User: What is the target, and where is the site?

Expert: It is bacterial ribose 5-phosphate isomerase B, an enzyme that interconverts sugar phosphates. The site spans two helices, a strand and adjoining loops, mixing charged and nonpolar side chains. All structures and outcomes here are computed, and none comes from measurement.

User: The target sequence is: MRVAIGADHAGFALKRELAAYVRSLNHEVLDLGTHTEDPVDYTDYAEAAGRAILEGRSERGLLICGSGVGACVAANKLPGIRAGLCHDPYSARQGVEHDDMNVLVLGARVIGPALAQELVRIYLQASFSREERHRRRLEKVKALEKRFSPSSTLLTVER

The starting minibinder, 63 residues long, is: DEREDRIRWYRNALANARRGARQLDRELARARGEDKKEQEYLEYSRESVDQSIRYFERKLAEQ

The predicted pose of the binder on its target:
């Protein structure tokens, strides 16, 4: 599948390793950066990964930062993005299967590269279950998102 | 304005990617003949940066 990857400077080294790993699993990688160790703002990369998905350039995203908390918050501000901060196999799989998670967020200061590779593999292997109860709950999440958009009184462009 | 913000972002991202490419070329020169696994990772990274440069150039052209 097509995977957008982004990181701030804290996630730079792990991003480089994970990008190579994802390609070794026969996925296409769009590496949005950062591409140096220089300090950058994680919000820029969360936005860039989300835009790549919303524009149809990539199907899923991967974000790597220090803790990952801020990048996850920022990514979820984009309508149509469902980001999860997942440092265990259960969350990385269930987030996709039950919640149609389309961005995995990792903290380079929280986990090492071996666990990160395992989580990324699990995340990319999982598919949304499409069970009626999961679809219904997903539609409620989407409805919640619409109600609090700047255009809440008008129909928005579908995402 | 939103269009100006997008142009500024892609310009900065392109400059960042070009700096990253130069850094990877230096790292590859140091790794050549030393560590095969490291060389392979750096080659993957270098190729990824080229793809990113082409993507950012294309996005700027679309503005």

Each step mutates the binder from the baseline, the best design so far. What happens with serine 48 to asparagine and serine 52 to alanine?

Expert: The pair is predicted to improve binding and becomes the baseline. In the binder's second helix, Asn48 keeps serine's hydrogen bond to target Arg23, and its longer amide also reaches the Ala19 backbone and Val29. Ala52 gives up a hydrogen bond to the target's Asp31 backbone. Neither mutation can be credited alone.

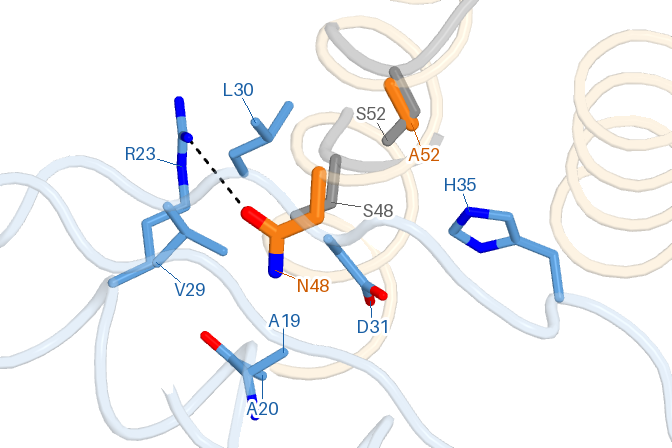
Serine 48 to asparagine and serine 52 to alanine near target Ala19, Arg23, Val29 and Asp31, with old side chains gray, new ones orange and target residues blue. Throughout, dashed lines are the polar contacts of just the one model drawn; the discussion ignores those that don't recur across predictions.

User: What about glutamate 27 to methionine and lysine 59 to glutamate?

Expert: That brings a large predicted loss. Met27, in the first helix, cannot keep the salt bridge to target Arg16. Glu59, in the second, pairs with target Arg57 but faces the like charge of Glu55, lysine's former partner. The pose shifts, suggesting that the original charge pairs help position the binder.

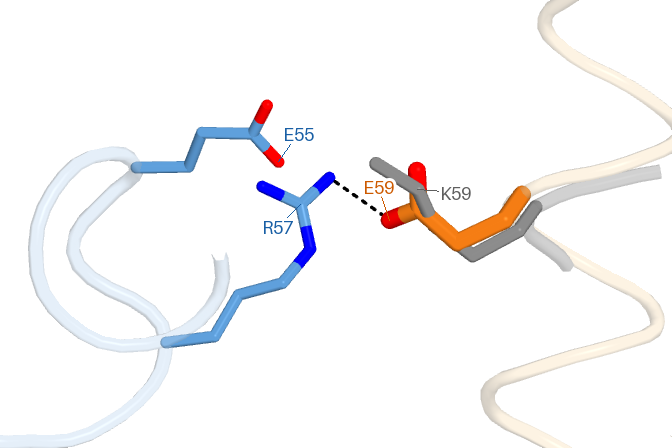
Lysine 59 to glutamate, with target Glu55 and Arg57.

User: And alanine 17 to glycine, glutamine 23 to glutamate, tyrosine 41 to aspartate and glutamate 47 to glutamine?

Expert: Predicted binding is about the same, so the baseline stays. Gly17 mostly leaves target His35, Asp41 leaves target Ala20, and Gln47 loses the salt bridge to target Arg23. Glu23 meets target Thr36 but lies near the negative Asp38. New contacts from binder Tyr44 and Asn48 may compensate.

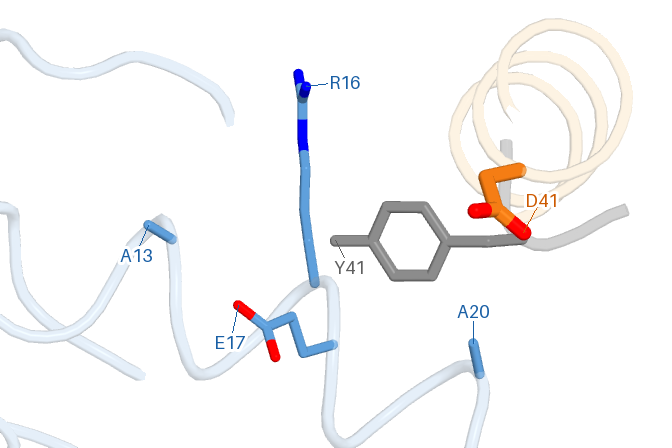
Tyrosine 41 to aspartate, with target Arg16, Glu17 and Ala20.

User: How does asparagine 12 to arginine fare?

Expert: There is no appreciable predicted change, and it is not kept. Asparagine has no steady partner at this first-helix position, and arginine only grazes target Asp44.

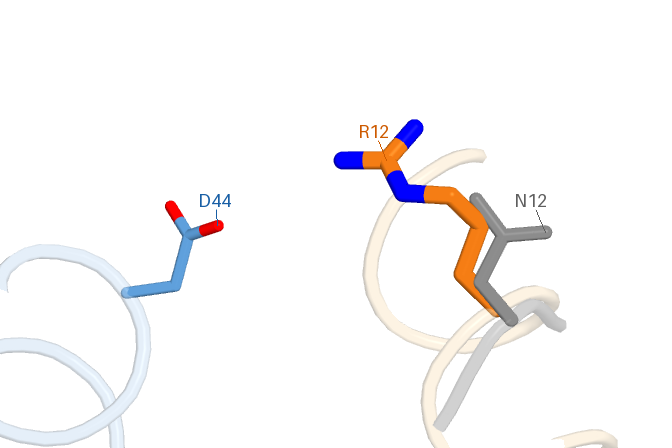
Asparagine 12 to arginine, with target Asp44.

User: What of tryptophan 9 to proline, arginine 19 to phenylalanine, tyrosine 41 to phenylalanine and alanine 52 to proline?

Expert: These are predicted to destabilize the complex severely, leaving no reliable pose to read contacts from. Binder Trp9 normally rests against target Asp44, Tyr45 and Ala48. Proline lacks the backbone hydrogen a helix needs, so one in each helix is a plausible cause.

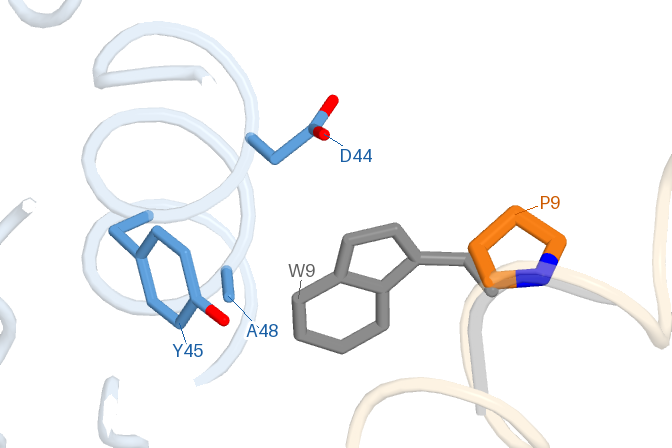
Tryptophan 9 to proline, overlaid on the earlier pose, with target Asp44, Tyr45 and Ala48.

User: And tyrosine 41 to phenylalanine alone?

Expert: It is predicted to weaken binding. Without the hydroxyl, the ring still lies against target Ala20 and adds Arg16 and Glu17, so the contacts do not explain the loss.

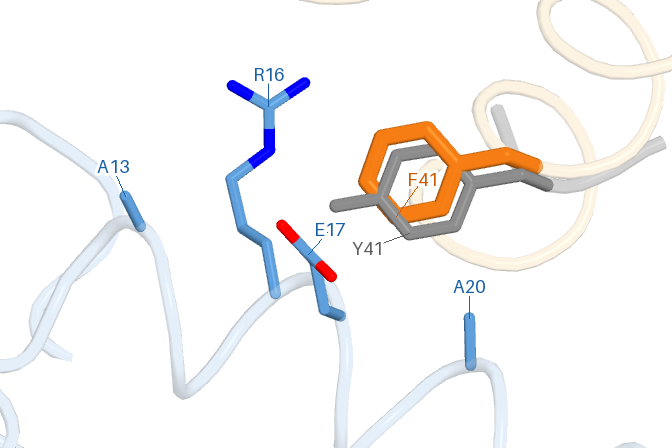
Tyrosine 41 to phenylalanine, with target Arg16, Glu17 and Ala20.

User: What do glutamate 47 to leucine and asparagine 48 to glutamine do?

Expert: The variant is predicted to bind worse. Leu47 cannot form the salt bridge to target Arg23, and Gln48 loses the hydrogen bonds to Arg23 and the Ala19 backbone. The amide may be too long, though its effect is not isolated.

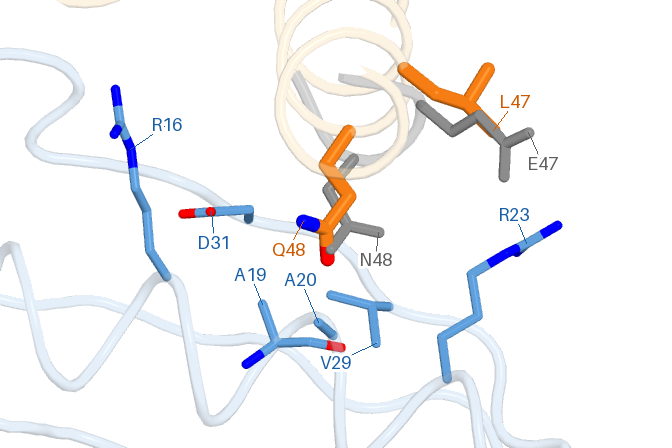
Asparagine 48 to glutamine and glutamate 47 to leucine, with target Ala19, Arg23 and Val29.

User: Suppose tyrosine 41 to phenylalanine comes with valine 49 to alanine?

Expert: The predicted loss is large. Phe41 touches target Arg16 and Ala20, while Ala49 hardly reaches target His35, which valine lies against. This fares worse than Phe41 alone, suggesting that valine's bulk matters.

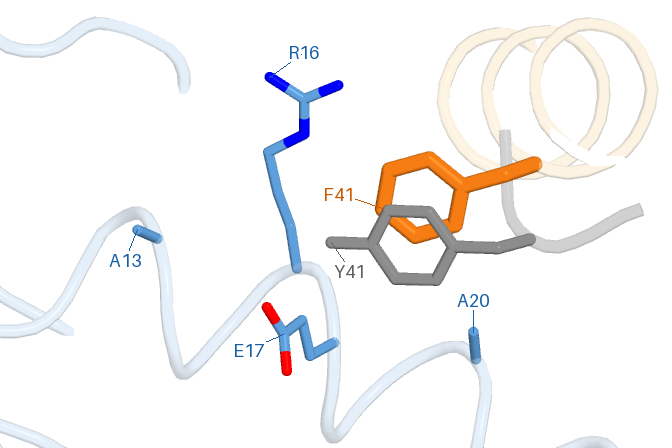
Tyrosine 41 to phenylalanine, with target Arg16, Glu17 and Ala20.

User: How about tryptophan 9 to tyrosine and leucine 42 to phenylalanine?

Expert: They are predicted to impair binding greatly. The smaller Tyr9 ring keeps target Asp44 and Ala48 but loses Tyr45. Position 42 only brushes target Arg16 either way. Binder Asn16 also loses contacts with the target loop, and the responsible mutation is unclear.

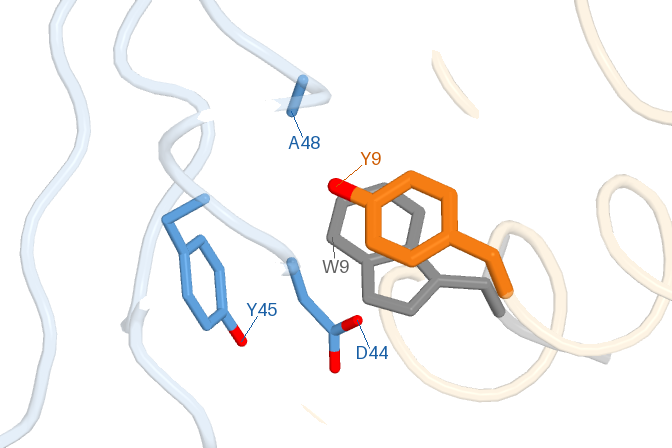
Tryptophan 9 to tyrosine, with target Asp44, Tyr45 and Ala48.

User: What does alanine 13 to leucine do?

Expert: It is predicted to strengthen binding and joins the baseline. Alanine has no steady partner, whereas leucine reaches from the first helix to target Tyr45, probably burying nonpolar surface. Binder Trp9 trades Tyr45 for target Glu47 and Arg51.

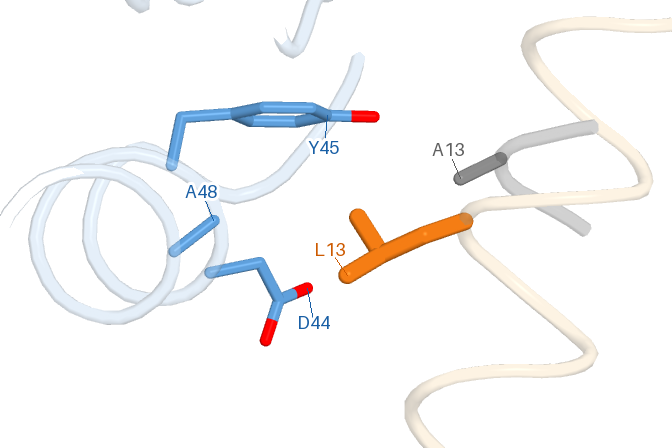
Alanine 13 to leucine, with target Asp44, Tyr45 and Ala48.

User: And phenylalanine 56 to isoleucine with arginine 58 to glutamine?

Expert: Predicted binding holds level, and neither is kept. Late in the second helix, Ile56 loses the ring's contact with target Leu32, while Gln58 removes a positive charge near target Arg57. The effects may cancel.

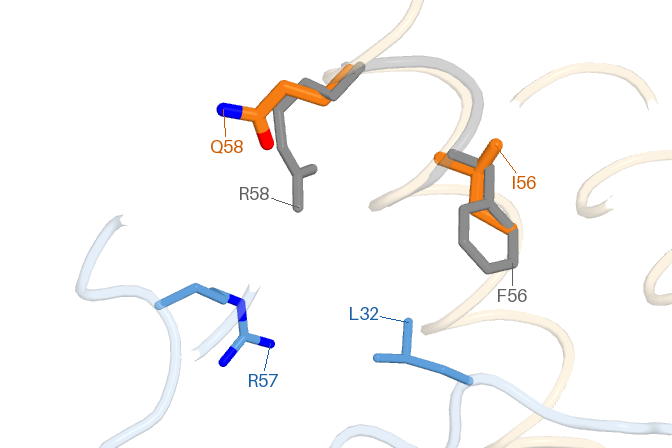
Phenylalanine 56 to isoleucine and arginine 58 to glutamine, with target Leu32 and Arg57.

User: What about tyrosine 44 to glutamine and tyrosine 55 to asparagine?

Expert: These give a predicted loss. Gln44 keeps target Arg23 but loses Ala19 and Ala20. Asn55 keeps target Leu30 and hydrogen-bonds to Arg57, but loses Leu32 and Glu55. Small amides probably cannot replace the rings' broad coverage.

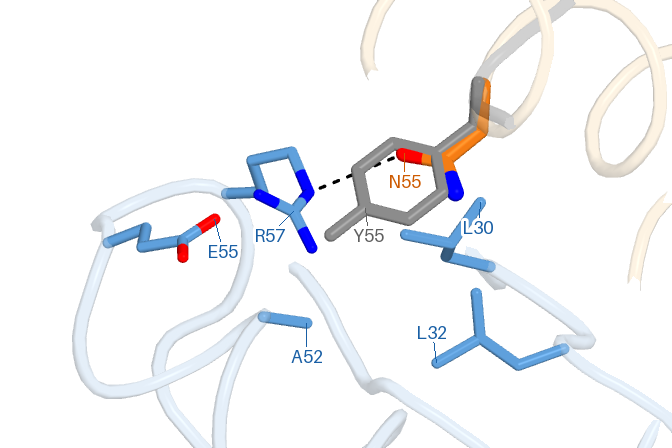
Tyrosine 55 to asparagine, with target Leu30, Leu32, Glu55 and Arg57.

User: And tryptophan 9 to methionine with glutamine 51 to asparagine?

Expert: The prediction is essentially unchanged, as is the baseline. Flexible Met9 still covers target Asp44, Glu47 and Ala48, though it loses the Asp44 hydrogen bond and the Arg51 contact. The shorter Asn51 no longer reaches target Leu30.

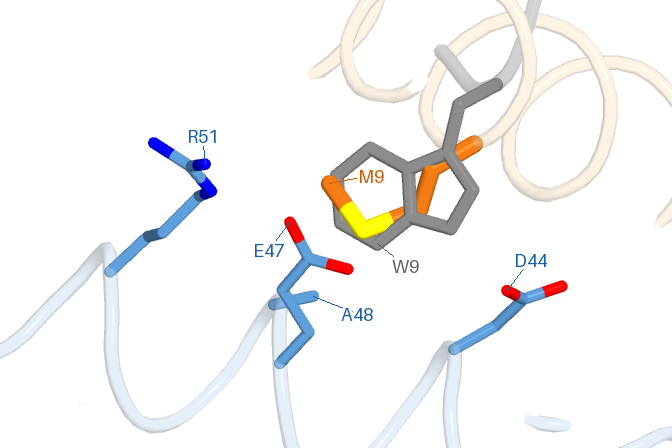
Tryptophan 9 to methionine, with target Asp44, Glu47, Ala48 and Arg51.

User: How do serine 45 to glutamate and alanine 52 to serine fare?

Expert: The pair is predicted to destabilize the complex. Glu45 gains a salt bridge to target Arg16 but sits near the negative Asp31. Ser52 adds hydrogen bonds to target His35 and the Asp31 backbone. Repulsion, or the cost of burying polar groups, may outweigh these bonds.

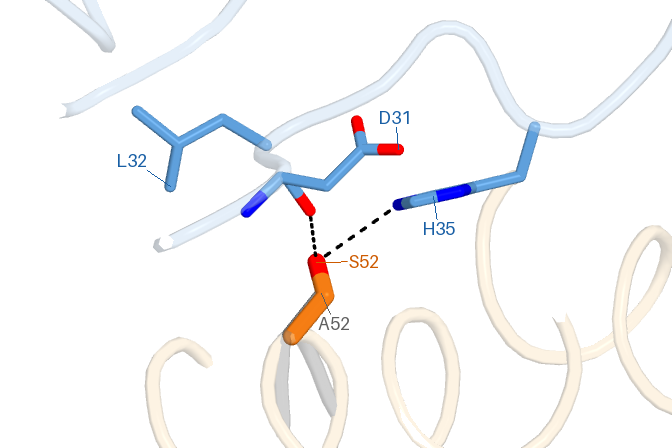
Alanine 52 to serine, with target Asp31, Leu32 and His35.

User: What does asparagine 12 to arginine do on this baseline?

Expert: Again the prediction is neutral, and it is not kept. Arginine now forms a salt bridge with target Asp44, where asparagine has no partner, but competition from water may limit its value.

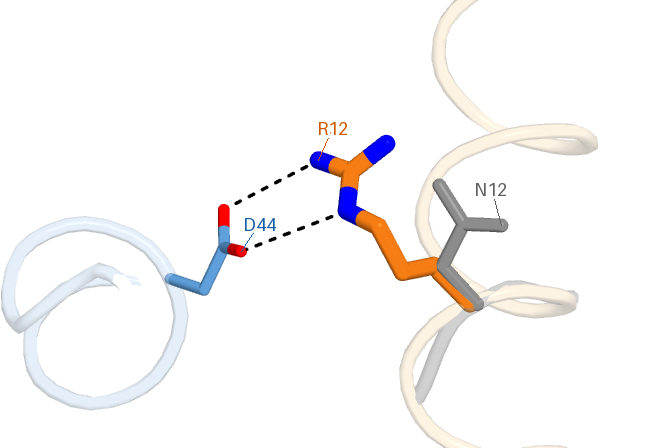
Asparagine 12 to arginine, with target Asp44.

User: What about tryptophan 9 to methionine, asparagine 12 to arginine, tyrosine 41 to phenylalanine and serine 45 to glutamine?

Expert: Together they give a predicted gain, and all four enter the baseline. Met9 lies against target Asp44 and Glu47, Arg12 pairs with Asp44, and Phe41 adds target Ala20 to its Arg16 contact. Where serine only skims target Arg16, Gln45 rests against it and hydrogen-bonds to its backbone, without adding charge near Asp31. The other three bring no predicted gain in earlier steps, but Gln45 is not isolated, so credit goes to the combination.

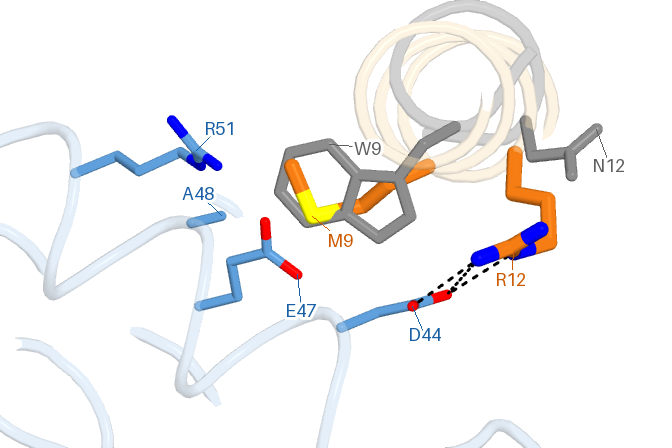
Tryptophan 9 to methionine and asparagine 12 to arginine, with target Asp44, Glu47, Ala48 and Arg51.

User: And arginine 6 to tryptophan, alanine 17 to glutamine, glutamine 51 to leucine and tyrosine 55 to lysine?

Expert: This set is predicted to weaken binding. Trp6 keeps contact with target Arg51 without the like charge, and Gln17 adds hydrogen bonds around target His35. However, Leu51 leaves target Leu30, and Lys55 retains only Leu30, dropping Leu32, Glu55 and Arg57. Those losses may dominate.

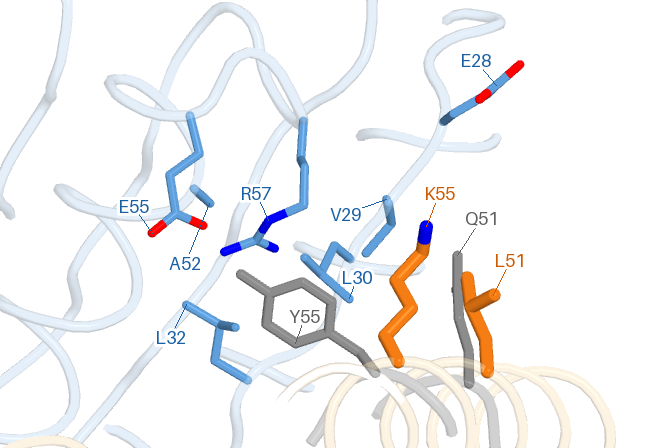
Tyrosine 55 to lysine and glutamine 51 to leucine, with target Leu30, Leu32, Glu55 and Arg57.

User: What of alanine 52 to tyrosine and tyrosine 55 to phenylalanine?

Expert: The variant is predicted to bind much worse. Tyr52 keeps target His35 and adds Arg23, Leu30 and Asp31, but its bulk may disturb the fit, since binder Asn16, Phe41 and Tyr44 each lose a contact. Phe55 keeps the ring contacts but cannot hydrogen-bond to target Glu55.

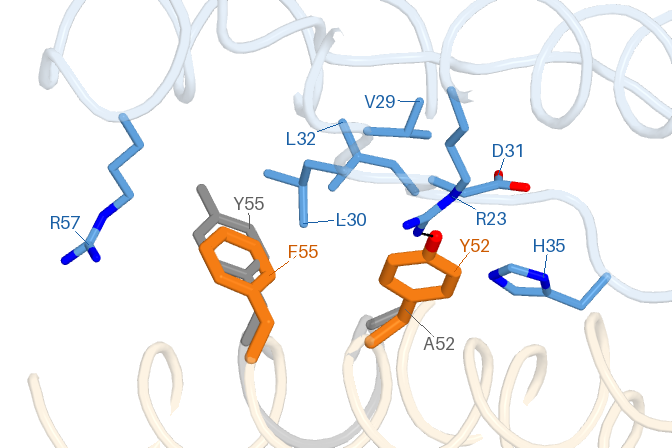
Tyrosine 55 to phenylalanine and alanine 52 to tyrosine, with target Arg23, Leu30, Asp31 and His35.

User: And arginine 12 to lysine, alanine 17 to serine, glutamine 23 to glutamate and phenylalanine 56 to methionine?

Expert: Predicted binding barely moves, and the baseline stands. Lys12 preserves the salt bridge to target Asp44, and Met56 the contact with target Leu32. Ser17 gains a hydrogen bond to target His35, while Glu23 meets target Thr36 but approaches the negative Asp38.

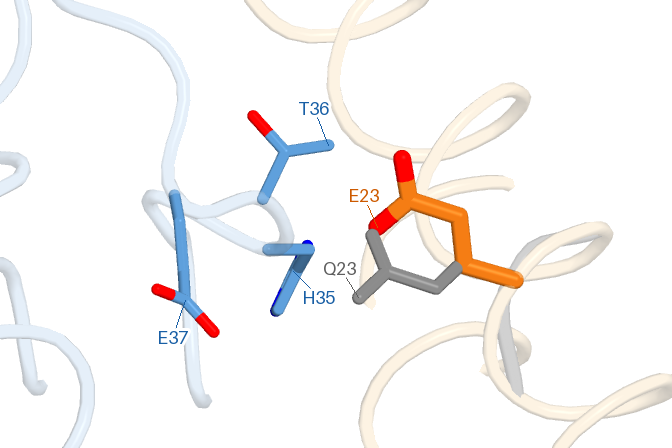
Glutamine 23 to glutamate, with target His35, Thr36 and Glu37.

User: Which design is best overall?

Expert: It is the one carrying Met9, Arg12, Leu13, Phe41, Gln45, Asn48 and Ala52: DEREDRIRMYRRLLANARRGARQLDRELARARGEDKKEQEFLEYQRENVDQAIRYFERKLAEQ

It is predicted to bind far better than the start, with a confidently modelled interface.

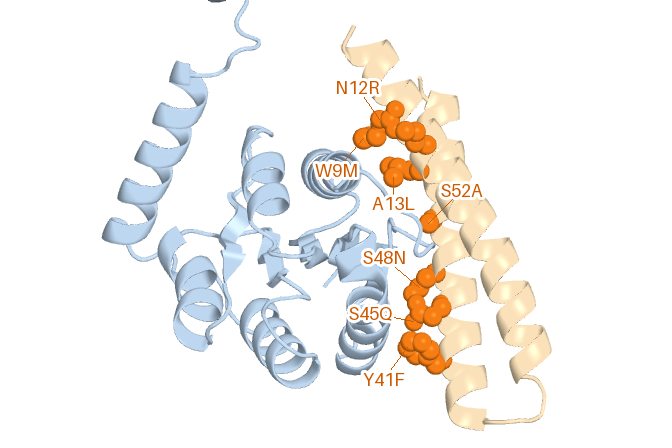
The whole final complex, with the target pale blue, the binder pale orange and side chains that differ from the start as orange spheres.

User: So what does this target want from a binder?

Expert: The predictions favor nonpolar coverage edged by well-placed polar groups. The clearest single gain is binder Leu13 against target Tyr45. Alongside it, position 9 accepts tryptophan or methionine over target Asp44 and Glu47, and Asn16 hydrogen-bonds to the loop around target His35.

On the second helix, they favor Tyr44 over target Ala19 and Ala20, Val49 and a small Ala52 against target His35, and Tyr55 across target Leu30 and Leu32, its hydroxyl reaching Glu55. Neutral amides suit positions 45 and 48, with glutamine at target Arg16 and asparagine near Asp31. Binder Glu27 and Lys59 supply charge partners for target Arg16 and Glu55. Most of these preferences come from grouped mutations, so they remain inferences.

The predictions argue against helical prolines, bulk at 52, shrinking 49, replacing Tyr44 or Tyr55, and adopting Phe41 alone. An extra salt bridge or hydrogen bond does not by itself ensure a predicted gain.